# Refining a minibinder against a DUF3291 protein

The site on this DUF3291 domain-containing protein, from the Streptomyces althioticus group, poses a problem of mixed chemistry. Oily side chains lie beside acidic ones and exposed backbone, so a binder has to bury hydrophobic surface without stranding polar groups.

Target: MPRLALYTFGVLTCPLSDPAPATREFYALGEAVYRSVAAHPGYLAHAEPAGGEQGVLFGADWGAWGEFAVPAWYAKGRTPDTIALAATLSLWIDLGSARDAVYTGLHREALTRRLDWFERSPHPSHVLWWVSEDVTPTWQEGVEKLERLHHDGPAPHRFTFSRPYTPESAPARA

Starting design, an 82-residue minibinder: SREEAREFNRSMRAFNRLLMKLAESDLSVEEQLAEVEANPDLSESSRKLLKKKVRGGLKRESAQNFLAMRFLGASWWHIPNV

The two are predicted to dock like this:
């Protein structure tokens, strides 16, 4: 059974090294939101560093999830002290489960606050694709698909909740 | 470009790995600066910033706090802009 990969990427309004009150609120609420999403019956996995919580984004050992990477448009002009991002990579049993986890419950409530925490961007903030049952999606794959989504639009191998596709590469009903 | 993004990602990996390595080491500041200068994967901006941290007195706890803040950001669900 193919599984659904979800990659998300957003730019925070403040650097992590000197967070504004809204950025601190983002982190304070996020553990509960994370637990709510991870408790969804259709949740399969999300990218974590191997060996625990002491890793960093770049340079951490992500195991099969691959080395952490960011979109080229984000990387331009950045230095280690100006990094202000949040990114996730996760696996779901199907589209309905992923959509439900994101757009209901605590995550839906958090979404009402998205502009308190994230900069508006002309670039997309999520991308979906189907993977074979034995395949772990990678950070680099998610980045490439998100960039292609911006440049070329949705397609069977890179899509969004608003323009979904089936594992057989056919348009899905919303 | 893709090449610039690959270079950026490589430099960030090198920066974070070297920051923690030096913070946990018994090296002198001079030896730490030599390690920063010798690392071929650091970009010019990452090298400059890491030298600044080394000259300011690199502490294990400060390096861990810097990395932990960025790790926590990656552990959260990003809120889609859809």

All structures here are computed, and the effect of each change is inferred from them rather than measured. Each step alters the template, meaning the best design so far, and is judged against it.

## 1. R2H

The R2H variant is predicted to keep the template's affinity. Arg2, in the binder's first helix, forms a salt bridge with target Glu144, while histidine only grazes target Glu147. The bridge seems dispensable, perhaps because water competes for charges at the edge of an interface. The template stays.

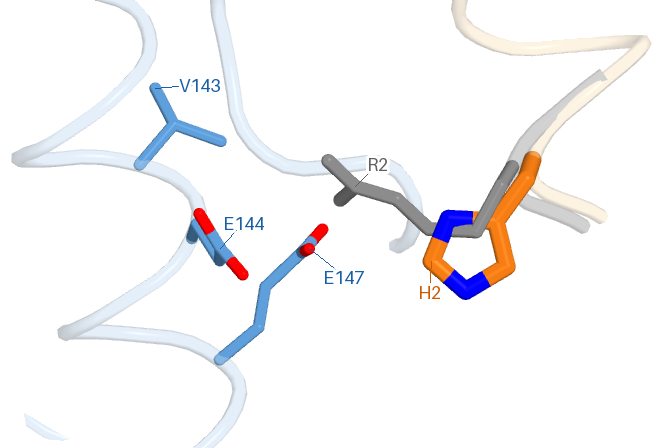
R2H near target Glu144 and Glu147, with the old side chain gray, the new one orange and target residues blue. Here and below, any dashes link polar atoms that lie close in one sampled model; the discussion ignores those that don't recur across predictions.

## 2. M69F + H78L

For M69F + H78L, the predicted binding verdict is neutral. In the binder's fourth helix, phenylalanine rests against target Leu16 just as Met69 does. In the binder's tail loop, leucine stays as loosely engaged as His78, brushing target Thr8 and His107. Neither finds a substantial new partner, and neither is kept.

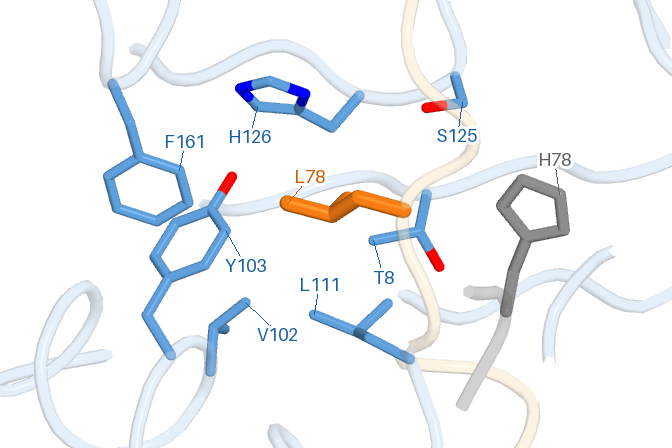
H78L near target Thr8, Tyr103 and Leu111, with the old binder overlaid on the new pose.

## 3. F8Q + L72I

Predicted binding after F8Q + L72I is much weaker. The variant cannot be placed reliably on the target, so its contacts are unknown. In the template, Phe8 of the first helix nestles among target Phe58, Val70, Ala75, Arg78 and Ile83, whereas binder Leu72 has no consistent partner. Putting a polar amide into that largely oily pocket is the likelier cause, though the pair cannot prove it. Both changes are dropped.

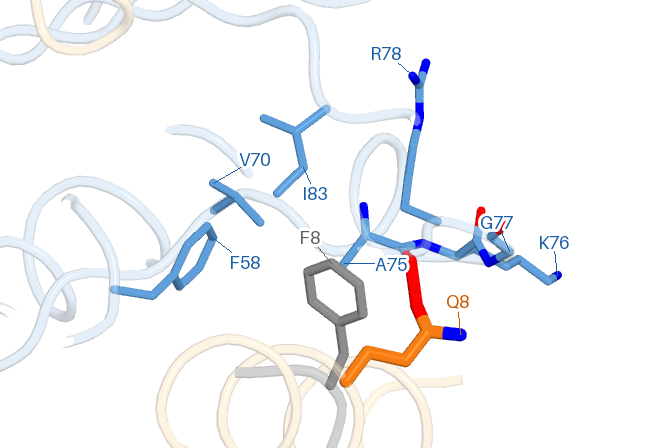
F8Q among target Phe58, Val70, Ala75, Arg78 and Ile83.

## 4. M69K + P80L

The M69K + P80L variant is expected to gain affinity. The pose shifts, and binder Lys69 meets target Ser17, forming a backbone hydrogen bond, where methionine lay against target Leu16. In the binder's tail, Pro80 only skims the surface, but leucine settles against target Thr8, Thr88, Val102 and His107, and its backbone hydrogen-bonds to His107.

Replacing proline frees the backbone and supplies a longer hydrophobic side chain, which could help seat the tail. The credit cannot be divided between the changes, however. This variant becomes the template.

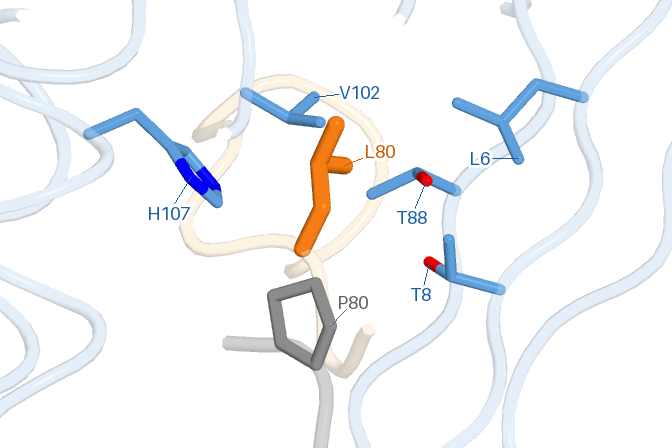
P80L among target Leu6, Thr8, Thr88, Val102 and His107, with the old binder overlaid on the new pose.

## 5. N16D

For N16D, the computed verdict on binding is favorable. Asn16, in the binder's first helix, hydrogen-bonds to the backbone of target Val56. Aspartate instead bonds to the backbone of target Phe58 and Gly59 and lies close against both. A carboxylate is a good acceptor for backbone NH groups, which may explain the gain.

Farther away, binder Arg70 trades a salt bridge with target Asp81 for a backbone hydrogen bond with target Leu85, and binder Lys69 loses its bond to target Ser17. N16D joins the template.

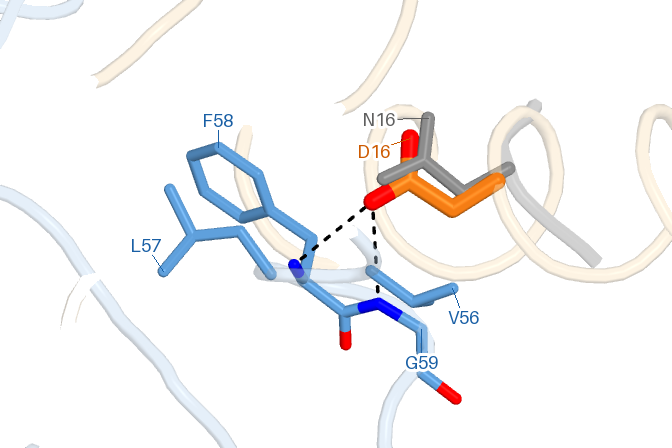
N16D beside target Val56, Leu57, Phe58 and Gly59.

## 6. L67S

Binding after L67S is predicted to be weaker. Leucine and serine at this fourth-helix position both make only glancing contact with target Gly55 and Val56, so direct contacts do not explain the loss. Neighboring binder Phe66 does lose touch with target Pro80, and serine, a poorer helix former, may unsettle the segment. Leu67 stays.

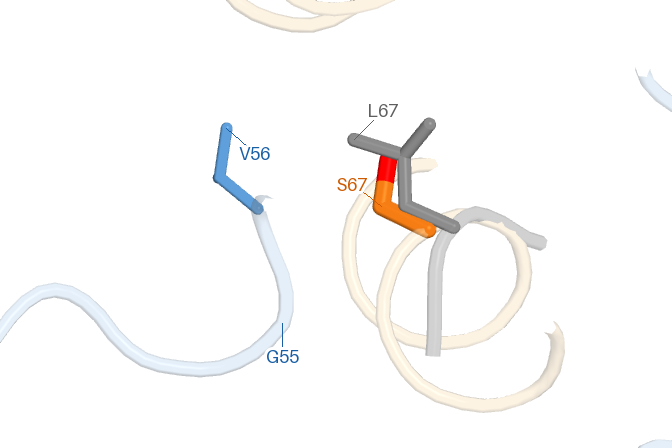
L67S near target Gly55 and Val56.

## 7. R17E + A68I

The R17E + A68I variant is predicted to lose affinity. Arg17, in the binder's first helix, hydrogen-bonds to the backbone of target Gly59. Glutamate keeps the contact but not the bond, since it cannot donate to a carbonyl, and it brings negative charge near target Glu67. In the fourth helix, isoleucine presses on target Gly55, which alanine only grazes. Either the charge reversal or the added bulk could be responsible, and neither is kept.

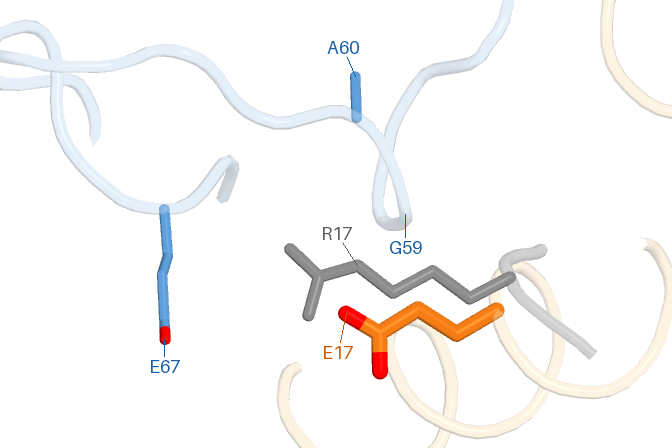
R17E near target Gly59, Ala60 and Glu67.

## 8. R13L + K69I

For R13L + K69I, the predicted verdict is strongly unfavorable. At binder position 13, in the first helix, leucine preserves arginine's contacts with target Phe58 and Glu67 but cannot form its salt bridge with Glu67. Binder Ile69 leans on target Leu16 more firmly than lysine does, while binder Arg70 and Phe71 both lose their hold on target Leu85.

The missing salt bridge is a plausible cause, but so is a disturbance around the fourth helix by the branched isoleucine. The template is unchanged.

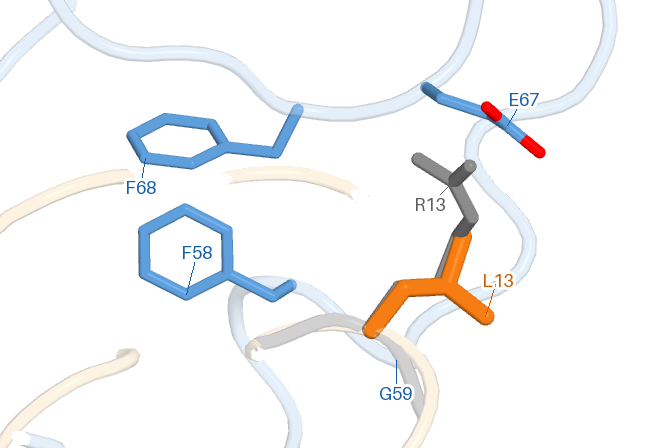
R13L beside target Phe58 and Glu67.

## 9. L72I

Modelled binding after L72I is about the same. In the present template, Leu72 of the binder's tail lies against target Leu16, Phe26 and Tyr27. Isoleucine keeps these partners, reaches target Leu12 and adds a backbone hydrogen bond with target Leu85, without clear benefit. This patch seems to accept either isomer. The result also points toward F8Q as the problem in step 3, although the template has since changed. Leu72 stays.

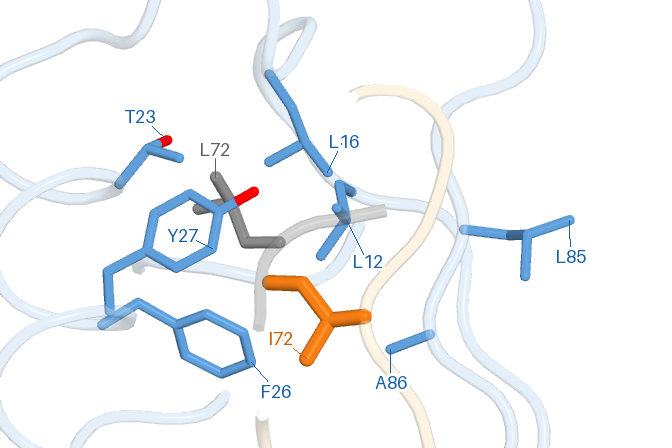
L72I among target Leu12, Leu16, Phe26, Tyr27 and Leu85.

## 10. N81S

The N81S variant is expected to match the template's affinity. Serine loses the hydrogen bond from binder Asn81 to the backbone of target Phe9. It still touches target Phe118, and its own backbone still bonds to target Ser125. Those surviving contacts may be all this tail position needs. The change is not adopted.

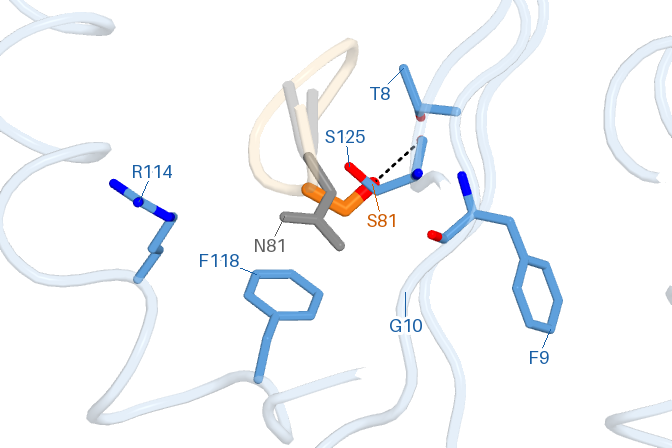
N81S near target Phe9, Phe118 and Ser125.

## 11. V82N

For V82N, the computed binding verdict is neutral. The binder's terminal valine touches target Val102, Tyr103, Leu111, His126 and Phe161, and its backbone hydrogen-bonds to Tyr103. Asparagine merely brushes Tyr103 and His126. The contacts do not explain why so large a retreat costs so little, though chain ends are often mobile and their modelled contacts can overstate their importance. Val82 stays.

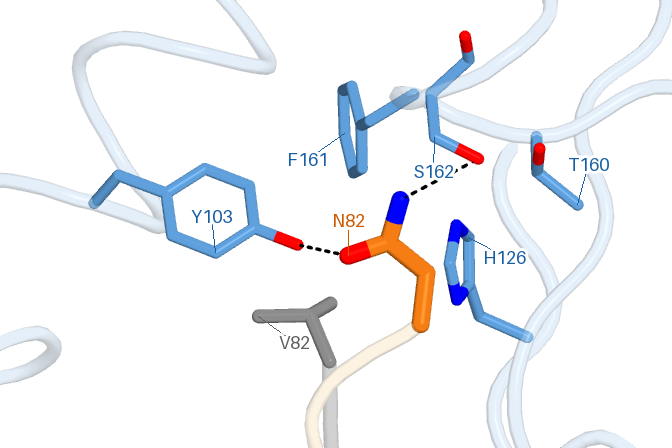
V82N near target Tyr103, His126 and Phe161, with the old binder overlaid on the new pose.

## 12. A74F

Predicted binding after A74F is essentially unchanged. Ala74, in the binder's tail, makes little contact, whereas phenylalanine reaches target Pro49 and Trp62. Binder Trp76 meanwhile loses Trp62, so one ring may simply substitute for another. That Trp76 contact also disappears in other neutral variants, which makes it a poor guide to outcome. The template stays.

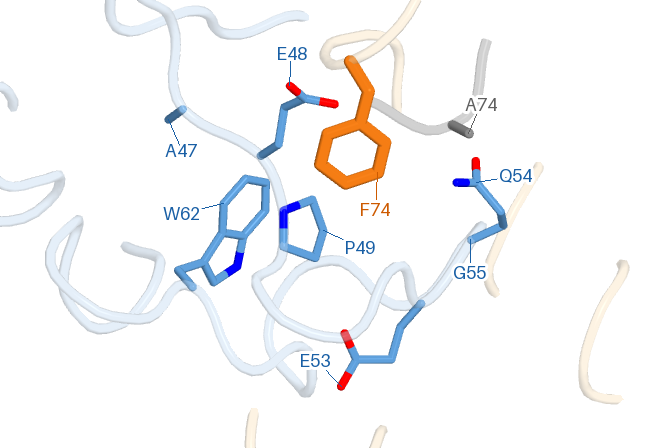
A74F near target Pro49 and Trp62, with the old binder overlaid on the new pose.

## 13. L80F

The L80F variant is predicted to hold the template's affinity. At binder position 80, phenylalanine keeps leucine's contacts with target Leu6, Thr8, Val102 and His107, including the backbone hydrogen bond, and extends to target Val37, Thr88 and Trp92. The pocket appears to have room for a ring without rewarding it. Leu80 is retained.

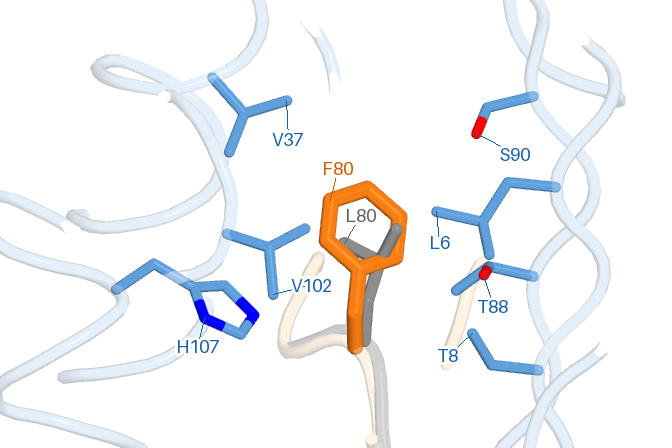
L80F among target Leu6, Thr8, Val37, Thr88, Val102 and His107.

## 14. M12L + D16H

For M12L + D16H, the predicted verdict is heavily unfavorable. In the binder's first helix, Leu12 touches the same target residues as methionine: Phe58, Pro80 and Ile83. His16 keeps a hydrogen bond to the backbone of target Gly59 but loses aspartate's bond to target Phe58. Binder Arg70 also loses its backbone bond with target Leu85.

A bulky ring is probably a poor substitute for the compact carboxylate, in keeping with step 5, but leucine's different shape may contribute. Both changes are discarded.

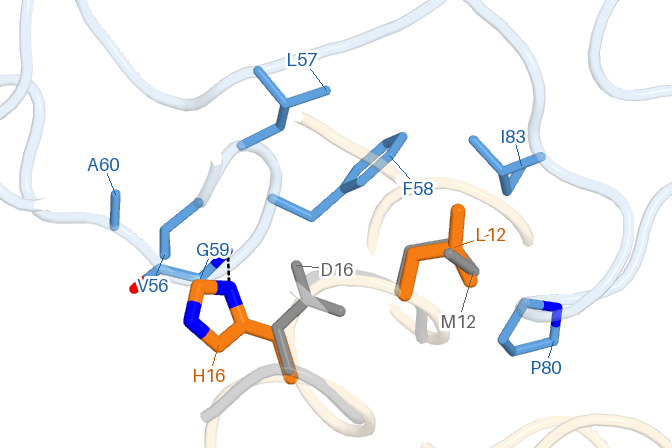
M12L + D16H near target Val56, Phe58, Gly59, Pro80 and Ile83.

## 15. F8M

Binding after F8M is predicted to be weaker. Methionine retains only target Ala75 from the pocket that binder Phe8 occupies, giving up target Phe58, Val70, Arg78 and Ile83. Binder Met12 picks up target Arg78 and Thr79, apparently too little to compensate. With step 3, this suggests that the pocket favors a broad aromatic ring over a slimmer side chain, even an oily one. Phe8 stays.

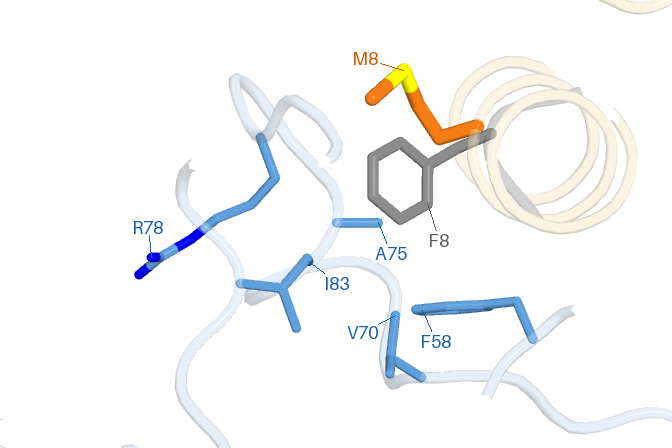
F8M among target Phe58, Val70, Ala75, Arg78 and Ile83.

## The resulting design

The best design is the template from step 5, carrying N16D + M69K + P80L. It is predicted to bind far better than the start, and its interface is modelled with confidence.

Final sequence: SREEAREFNRSMRAFDRLLMKLAESDLSVEEQLAEVEANPDLSESSRKLLKKKVRGGLKRESAQNFLAKRFLGASWWHILNV

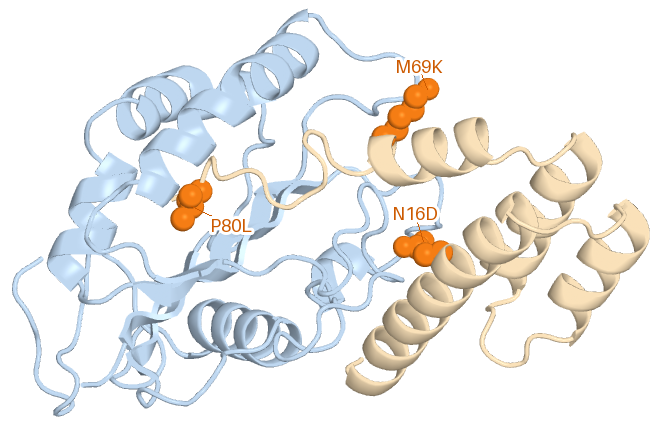
The final complex, with the target pale blue, the binder pale orange and side chains that differ from the start as orange spheres.

## What this target wants

The predictions favor a first helix anchored around target Phe58 and Gly59. The clearest preferences, each tested alone, are phenylalanine at binder position 8 and aspartate at 16, where it meets the target's backbone. Binder Met12 adds hydrophobic contact, Arg13 pairs with target Glu67, and Arg17 bonds to the backbone of target Gly59. These look worth keeping, although each was changed only in a pair.

The binder's fourth helix and tail supply the rest. The models favor keeping Leu67 and the backbone pairing of Arg70 with target Leu85, which is absent from both heavily weakened variants that have a reliable pose. Leucine or isoleucine suits binder position 72, and leucine or phenylalanine suits 80, where leucine's predicted gain came together with Lys69. Binder positions 2, 74, 78, 81 and 82 tolerate the substitutions tried.

The predictions argue against slimmer or polar side chains at binder position 8 and serine at 67. More tentatively, they discourage bulk at 16 and removing positive charge near target Glu67. They give little reason to add hydrophobic bulk to the tail merely because it touches more of the target.